User: My target is the molybdopterin synthase sulfur carrier subunit from Chloroflexota, and my binder is an antibody Fv.

Target sequence: MKITLLFFATLRSLTGLKSLEVELPPGSRVADLKKWVADRYPDVAPALVETVLISVNREYAEDGDPIPDGAEIALFPPVSGG

Starting Fv: VH: QVQLQESGPGLVKPSETLSLTCTVSGGSISRRSYFLGWIRQPPGKGLEWIGSIIYGVGTYYNPSLKSRVTISVDTSKNQFSLKMNSMTAADTAVYYCARGKVKVDTTDPPSFSSNTAYWGQGTLVTVSS VL: QSALTQPPSVSGAPGQRVAISCTGSSAKIISSNDVHWYQQLPRTAPKLLIYGNDKRPSGVPDRFSGSQSGTSASLVITGLQPEDEADYFCQSNEDGSFFLVFGTGTKVTVL

Modelled complex:
């Protein structure tokens, strides 16, 4: 299945990309995408991957959430209060 | 059916701390997409946002109240709470808890939209000696 | 003071159309963030009426509609009914934040 992956803030610097189209196995979950990012972009440290905030189709998501085909997935570095 | 219920004292003395709890039934509070908020309304007046938790994301307070407000979550009881120190007569209001959703617009820079679909019935808190 | 300004009151006869404006103190508040609307019947909690500028939750009659243009948002009630007599609040986020801002509120009177 195809998804569009967006990088924000320091994740852009660490990956060198604003966006990327990714092919994932059908039935992939958010946790699987996080592993894919960590494997492909070693400058994104494992500790950062653990704490990154992820939206799926403009809604914050959990590691166990399924990824729909054609989804827009955005990665944000962790934020503290406002 | 998601339902919210405020609980706590209806009368608080000046300078004391208000403590309110919102109990949520018929749904979870531990999703990152959920906005868990406190809003108040002085009698005959408008709505004022006090603060919110977005679970697993952060806690945010109205800057005018930030120095005396704490909001917390107890996931084991499916509750979230408000503490407000140094109460005065100006803090007399109906206090509402609410649950809503956060939309993350993936613009550059990103922006956020939050609405509150579920409201408690409200609890009047009077600050009087 | 609120960053979202509404007229204090509007009125109409049954069957008429009324419109409630919601104007941001900054052009970005309305143009960059969704606007939501709440109906508050007397002595009750607010109820979500319109979300995402123009979407109705299930159970809200289609005589309620919302729109957004430039620095302003609008709630329109067509076919005004006596039960629509209530206070109406717009709500959005402050620019680039999770901070909620509510409009000043509008009392709708049915004549």
């Amino acid at each position: 299945m195809k998804i569009t992956l967006l990088f924000f803030a320091t994740l852009r610097s660490l990956t060198g990309l604003k966006s990327l189209e990714v092919e994932l196995p059908p039935g992939s979950r958010v946790a699987d995408l996080k592993k894919w990012v960590a494997d492909r972009y070693p400058d994104v440290a494992p500790a950062l991957v653990e704490t990154v905030l992820i939206s799926v189709n403009r809604e914050y998501a959990e590691d166990g959430d399924p990824i729909p085909d054609g989804a827009e997935i955005a990665l944000f570095p962790p934020v503290s209060g406002g | 059916q998601v339902q919210l219920q405020e609980s706590g004292p209806g009368l608080v003395k000046p300078s004391e701390t208000l403590s309110l709890t919102c109990t949520v039934s018929g749904g979870s509070i531990s999703r990152r997409s959920y906005f868990l908020g406190w809003i108040r309304q002085p009698p005959g007046k408008g709505l004022e946002w006090i603060g919110s938790i977005i679970y697993g994301v952060g806690t945010y307070y109205n800057p005018s109240l930030k120095s005396r407000v704490t909001i917390s979550v107890d996931t084991s009881k499916n509750q979230f709470s408000l503490k407000m120190n140094s109460m005065t007569a100006a803090d007399t209001a109906v206090y509402y808890c609410a649950r809503g959703k956060v939309k993350v617009d993936t613009t550059d820079p990103p922006s956020f939209s939050s609405n509150t679909a579920y409201w408690g019935q409200g609890t009047l808190v009077t600050v009087s000696s | 003071q609120s960053a979202l300004t509404q007229p204090p009151s509007v009125s109409g006869a049954p069957g008429q159309r009324v419109a409630i404006s919601c104007t941001g103190s900054s052009a970005k508040i309305i143009s960059s963030n969704d606007v939501h609307w709440y109906q508050q019947l007397p002595r009750t909690a607010p109820k979500l009426l319109i979300y995402g500028n123009d979407k109705r939750p299930s159970g809200v009659p289609d005589r309620f509609s919302g729109s957004q243009s430039g620095t302003s948002a609008s709630l329109v009630i067509t076919g005004l009914q006596p039960e629509d007599e209530a206070d109406y609040f717009c709500q959005s986020n402050e620019d680039g934040s999770f901070f909620l801002v509510f409009g000043t509120g509008t009392k709708v009177t049915v004549l």

Where is the binding site?

Expert: It spans a strand surface including F8 and F76, helix residue R12, the loop from R58 to E62, and the tail from V79 to G82. Binder residues carry HC or LC for heavy or light chain, numbered sequentially along each; all other residues are the target's. Structures and outcomes alike come from comparing computed models, and none is measured.

User: What does HC D to N at position 105, in CDR-H3, do?

Expert: The aspartate forms a salt bridge with R58. Replacing it increases predicted affinity, and this variant becomes the current lead. The asparagine has no steady target contact, so the bridge seems dispensable, though the contacts don't explain the gain.

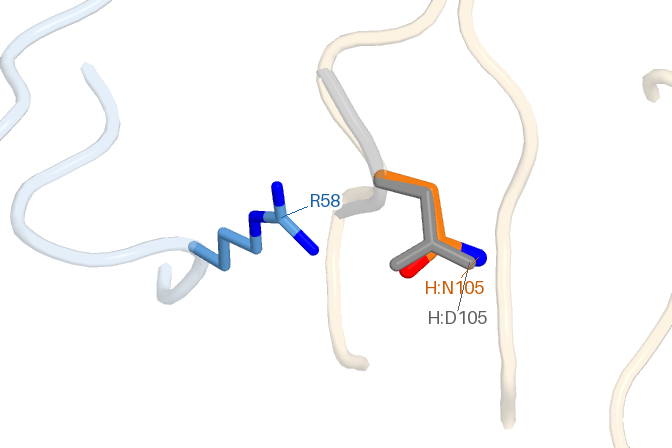
HC D to N at position 105 beside R58, with the old side chain gray, the new one orange and target residues blue. Each close-up shows one of several predicted models, with close polar atoms joined by dashes; the text counts only contacts that most of the models share.

User: And HC P to E at position 109?

Expert: This CDR-H3 proline has no stable contact with the target. The modelled interaction gets much weaker, so the lead stays. Glutamate finds no partner either, and HC T106 loses its packing against L6 and E72. Proline may help shape the loop in this context.

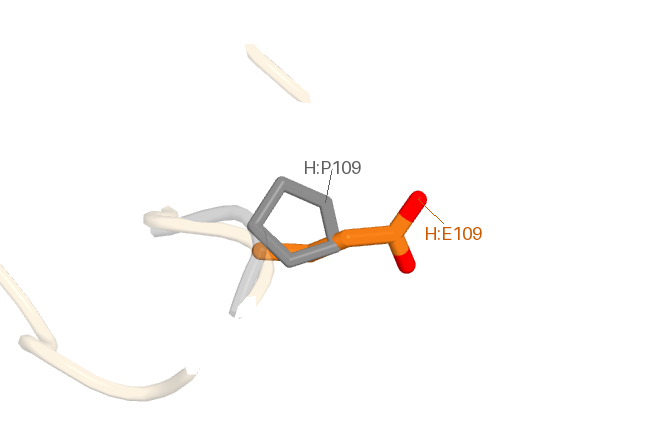
HC P to E at position 109, with no target residue near enough to draw.

User: What about its neighbor, HC P to I at position 110?

Expert: That proline rests against F8 and F76. The replacement is predicted to be harmless, with no clear gain, and is not kept. Isoleucine meets the same rings, suggesting that either nonpolar side chain suits this patch.

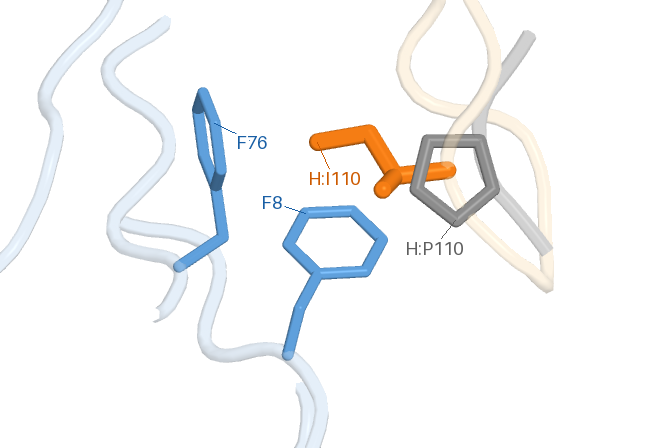
HC P to I at position 110, with target F8 and F76.

User: Suppose we combine HC Y to L at position 60, HC V to P at position 104 and LC F to G at position 98.

Expert: HC Y60 lies against G81, and LC F98 against target Y60 and V79. HC V104 contacts target Y60 and F76 and shares a backbone hydrogen bond with R58. This variant underperforms badly in silico and is dropped. It cannot be placed reliably on the target, so new contacts are unknown. Proline lacks a backbone NH and glycine offers no side chain, but no single cause is isolated.

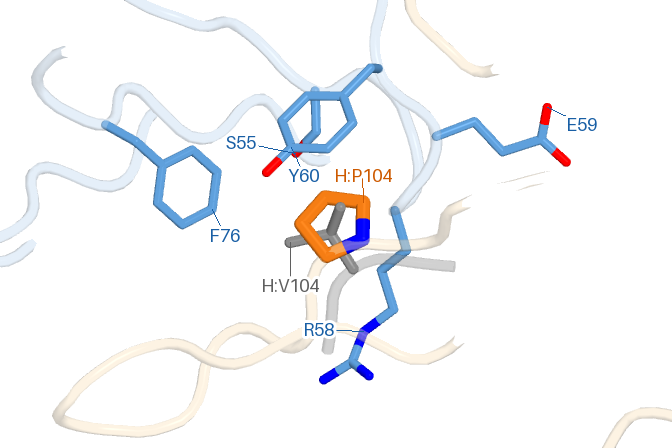
HC V to P at position 104, with target S55, R58, E59, Y60 and F76.

User: How does HC V to Y at position 102 fare?

Expert: The valine only grazes R58, E59 and target Y60. Predicted affinity decreases sharply, leaving the lead unchanged. Tyrosine does reach target Y60, but HC V57 loses that residue and HC R32 loses its hydrogen bond to the A61 backbone. The larger ring probably crowds its neighbors.

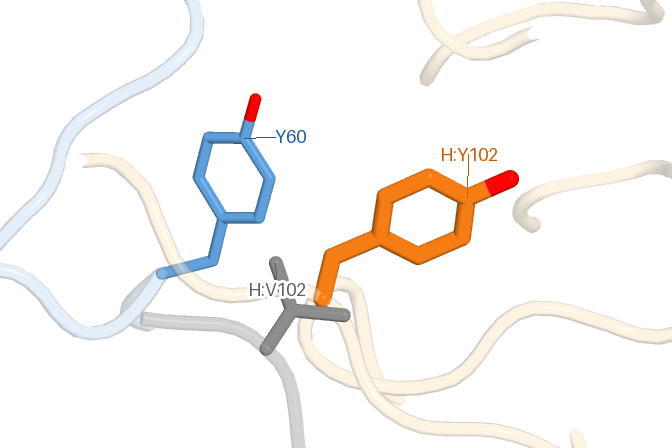
HC V to Y at position 102, with target Y60.

User: What about HC G to M at position 56, V to I at position 57 and T to I at position 106?

Expert: In CDR-H2, HC G56 brushes L53 while HC V57 contacts L53 and target Y60. HC T106 sits against L6, F8 and E72, hydrogen bonding to the glutamate. The set is predicted to be harmful and is discarded. HC M56 finds no steady partner, HC I57 keeps the valine's contacts, and HC I106 meets F8 and R58. Losing the hydroxyl that bonds to E72 is one possible cause.

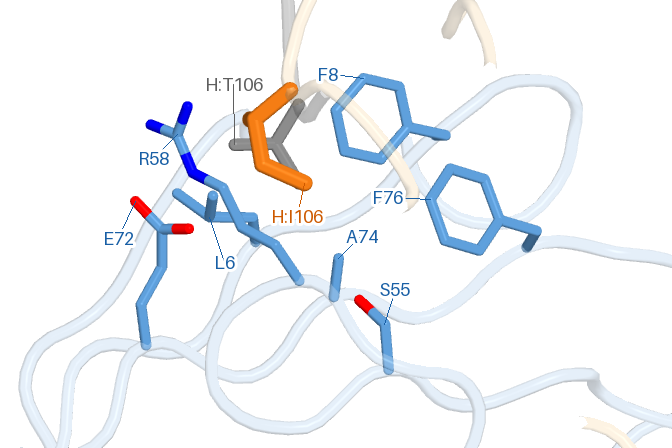
HC T to I at position 106, with nearby target residues including F8, R58 and E72.

User: And HC P to I at position 110, HC F to I at position 112 and LC F to H at position 98 together?

Expert: HC P110 touches F8 and F76, HC F112 skims target Y60, and LC F98 leans on target Y60 and V79. This variant outperforms the current lead in silico and takes its place. HC I110 keeps both rings, HC I112 settles against target Y60, and LC H98 hydrogen bonds to that tyrosine. Since HC I110 alone changes little, a better fit around target Y60 is a plausible explanation.

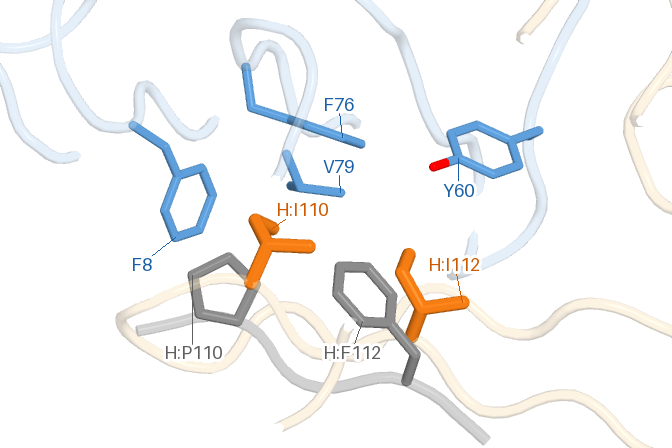
HC P to I at position 110 and F to I at position 112, with target F8, Y60, F76 and V79.

User: What happens with HC I to W at position 54?

Expert: This CDR-H2 isoleucine makes only glancing contact with target Y60. The modelled interaction gets far weaker, and isoleucine stays. Tryptophan presses against the tyrosine, but HC R32 and HC V57 lose it, and the bond to the A61 backbone goes too. Extra bulk here apparently displaces existing contacts.

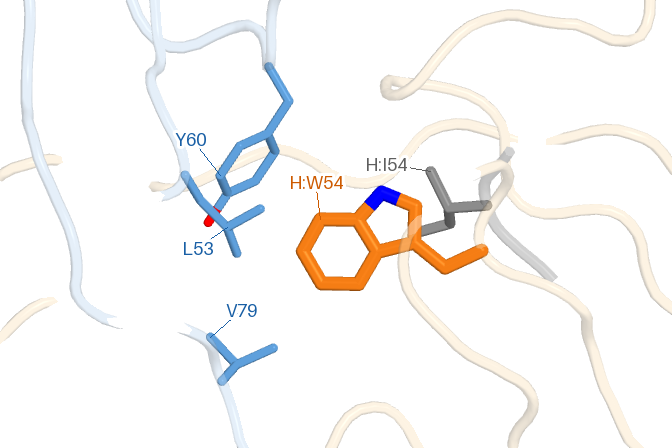
HC I to W at position 54, with target L53, Y60 and V79.

User: Consider HC Y to L at position 60, HC D to W at position 108 and LC S to G at position 97.

Expert: HC Y60 contacts G81, HC D108 forms a salt bridge with R12, and LC S97 brushes S80. Predicted affinity decreases steeply, so none is kept. HC W108 lies against F8 and R12, HC L60 hardly reaches the tail, and LC G97 has no steady contact. HC I112 and LC H98 also lose their links to target Y60. The damage is widespread, and blame cannot be assigned.

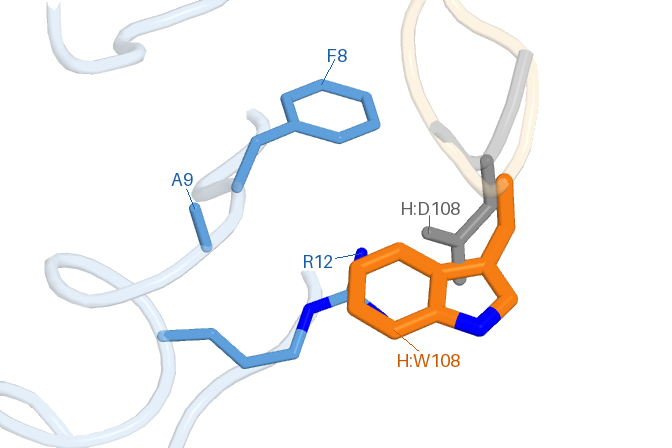
HC D to W at position 108, with target F8, A9 and R12.

User: How about HC R to Y at position 31 with HC V to A at position 102?

Expert: The CDR-H1 arginine forms salt bridges with E62 and D65, and the valine touches target Y60. The pair underperforms in silico and is set aside. HC Y31 merely skims E59, and HC A102 nearly loses target Y60. Although HC R32 picks up D65, the lost charge or reduced packing could each matter.

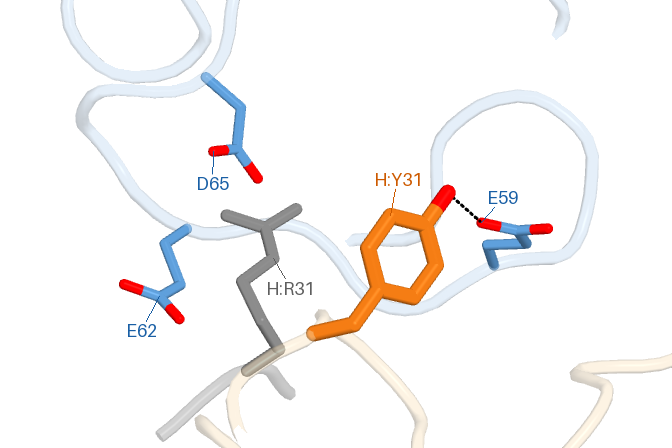
HC R to Y at position 31, with target E59, E62 and D65.

User: And HC R to S at position 32 with HC T to A at position 106?

Expert: HC R32 lies along target Y60 and E62, hydrogen bonding to the A61 backbone and, through its own backbone, to E62. HC T106 touches L6 and hydrogen bonds to E72. The modelled interaction gets weaker, so the lead holds. Serine bonds to E62 and the target Y60 backbone but no longer packs against the tyrosine, while alanine touches only F8. Either shortened side chain could be responsible.

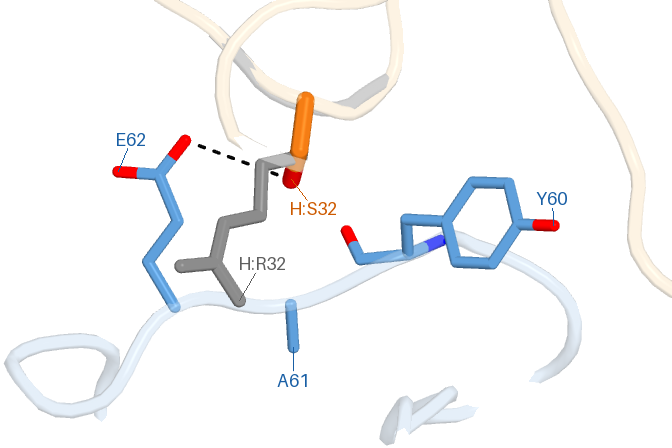
HC R to S at position 32, with target Y60, A61 and E62.

User: What does HC I to Y at position 110 do?

Expert: The isoleucine nestles against F8 and F76. This replacement is predicted to be very harmful and is rejected. Tyrosine trades F8 for V79, keeps F76 and hydrogen bonds to the P77 backbone. Meanwhile HC D108 loses R12 and HC I112 loses target Y60, suggesting that the long ring pushes the loop out of place.

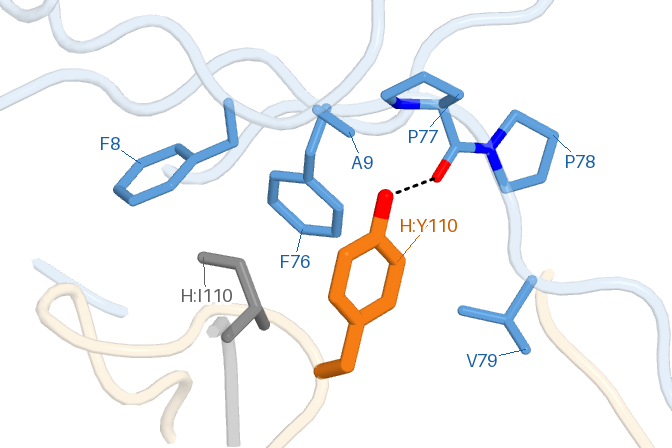
HC I to Y at position 110, with nearby target residues including F8, F76, P77 and V79.

User: And HC K to H at position 101?

Expert: This CDR-H3 lysine makes a salt bridge with E59. Predicted affinity is essentially unchanged, and lysine stays. Histidine hydrogen bonds to the same glutamate, so a polar partner may be enough without a full charge.

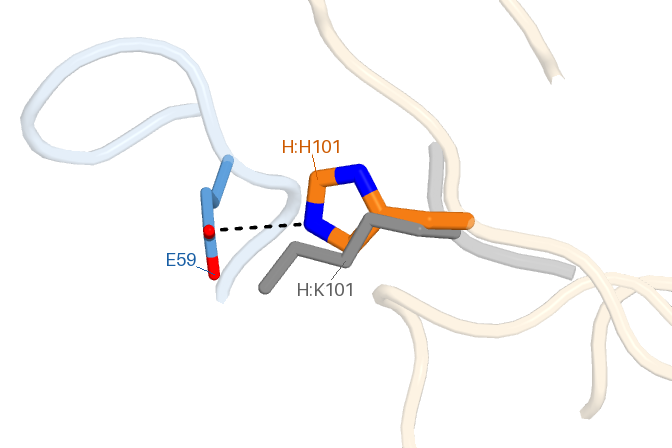
HC K to H at position 101, with target E59.

User: What about HC K to R at position 101, K to L at position 103 and I to A at position 110?

Expert: HC K101 pairs with E59, HC K103 grazes R58, and HC I110 contacts F8 and F76. In silico the variant underperforms the current lead, which stands. Arginine keeps the bridge, leucine touches E59, and alanine still meets both rings. However, HC V104 loses packing with R58, and HC I112 with target Y60. Alanine may support the loop less well, though its effect isn't isolated.

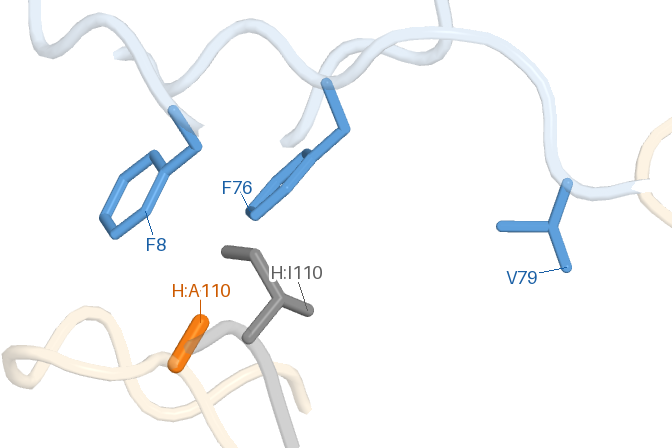
HC I to A at position 110, with target F8, F76 and V79.

User: How does LC F to N at position 99 compare?

Expert: This CDR-L3 phenylalanine rests on G81. The modelled interaction stays about level, and the replacement is not adopted. Asparagine only brushes G81, implying that the ring contributes little.

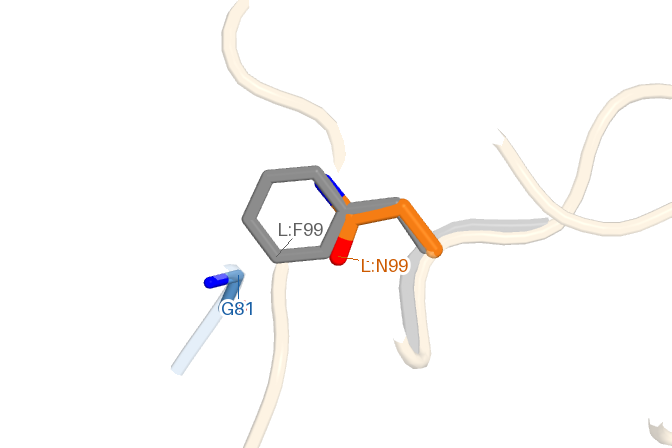
LC F to N at position 99, with target G81.

User: And HC P to E at position 109 with LC F to A at position 99?

Expert: The proline has no steady partner, and the phenylalanine contacts G81. Together the replacements are predicted to be helpful, giving a new lead. HC E109 just grazes F8, and LC A99 skims G81 and G82. Elsewhere HC Y60 gains S80, HC I112 gains V79 and HC T106 shifts its packing to F8, while HC D108 loses R12. A smaller LC residue may let the tail settle closer. Yet the same glutamate alone is strongly unfavorable in an earlier lead, so context seems to matter, and neither replacement earns sole credit.

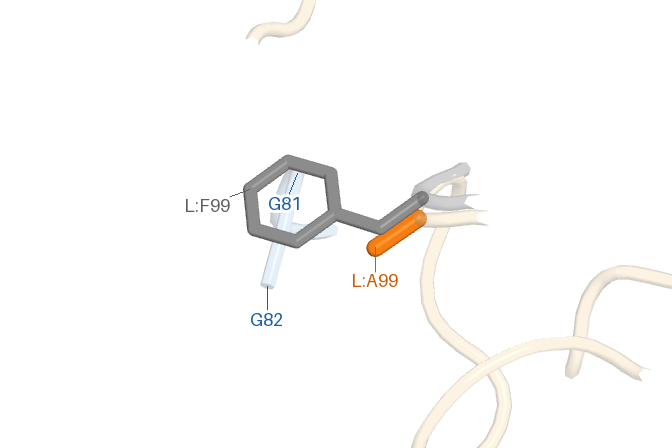
LC F to A at position 99, with target G81 and G82.

User: What about HC I to P at position 110, HC I to F at position 112 and LC A to D at position 99?

Expert: HC I110 now touches F8, F76 and V79, HC I112 touches target Y60 and V79, and LC A99 skims G81 and G82. A large decrease in predicted affinity follows, so the lead is retained. Proline keeps only F8, phenylalanine swaps target Y60 for F76, and aspartate bonds to the G82 backbone. LC H98 loses its hydrogen bonds to the V79 and S80 backbone, so a disturbed grip on the tail may contribute.

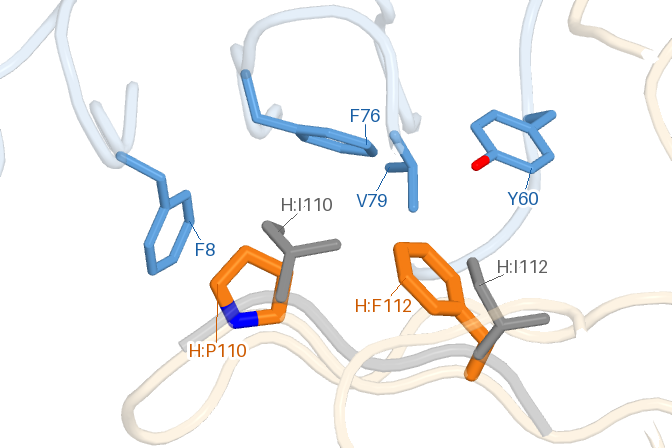
HC I to P at position 110 and I to F at position 112, with target F8, Y60, F76 and V79.

User: And LC S to D at position 97?

Expert: The serine lightly touches the tail from V79 to G82. This replacement is predicted to be harmless but no real help, and it is not carried forward. Aspartate lies against S80 and G81, and HC P63 and LC A99 gain tail contacts, which apparently add little.

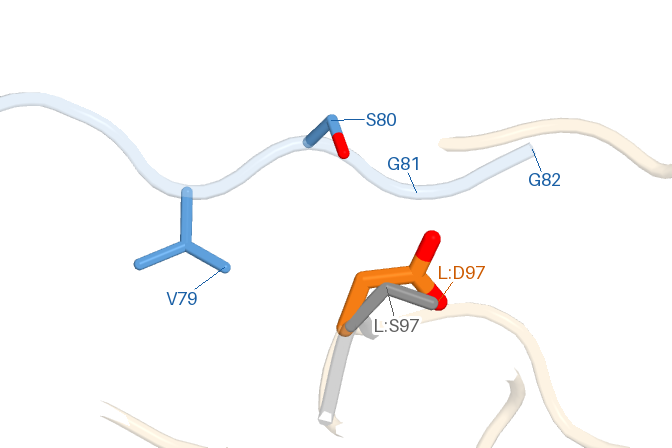
LC S to D at position 97, with target V79, S80, G81 and G82.

User: Which design is best overall, and what does this target want?

Expert: The best carries HC N105, E109, I110 and I112 with LC H98 and A99. It far outperforms the starting Fv in silico, with a confidently modelled interface.

Final Fv: VH: QVQLQESGPGLVKPSETLSLTCTVSGGSISRRSYFLGWIRQPPGKGLEWIGSIIYGVGTYYNPSLKSRVTISVDTSKNQFSLKMNSMTAADTAVYYCARGKVKVNTTDEISISSNTAYWGQGTLVTVSS VL: QSALTQPPSVSGAPGQRVAISCTGSSAKIISSNDVHWYQQLPRTAPKLLIYGNDKRPSGVPDRFSGSQSGTSASLVITGLQPEDEADYFCQSNEDGSHALVFGTGTKVTVL

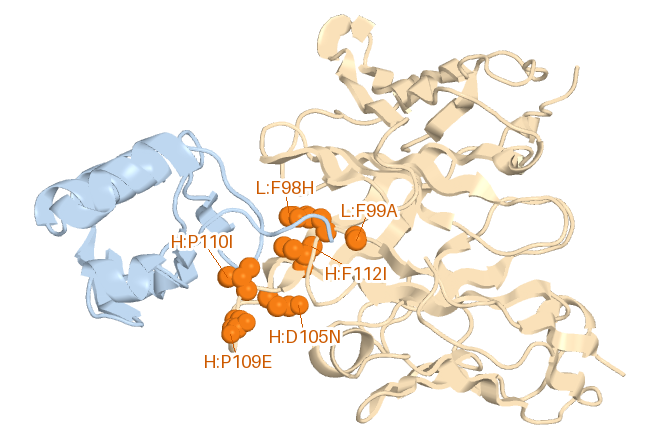
The final complex, with the target pale blue, the binder pale orange and side chains that differ from the start as orange spheres.

The predictions favor compact aliphatic side chains on the target's aromatic residues: valines at HC 57, 102 and 104 and isoleucine at HC 112 around target Y60, and isoleucine at HC 110 against F8, F76 and V79. They also favor well-placed polar partners: HC R32 at the A61 backbone, lysine or histidine at HC 101 for E59, HC T106 for R58 and E72, and the HC V104 backbone for R58. The tail is held by HC Y60 and by LC H98, which hydrogen bonds to both its backbone and target Y60, while LC 99 can be small. Several of these preferences rest on combined replacements and are less certain.

The salt bridges from HC 105 and 108 appear dispensable. Above all, the models argue against large aromatics at HC 54, 102 and 110, where a new contact comes at the expense of existing ones.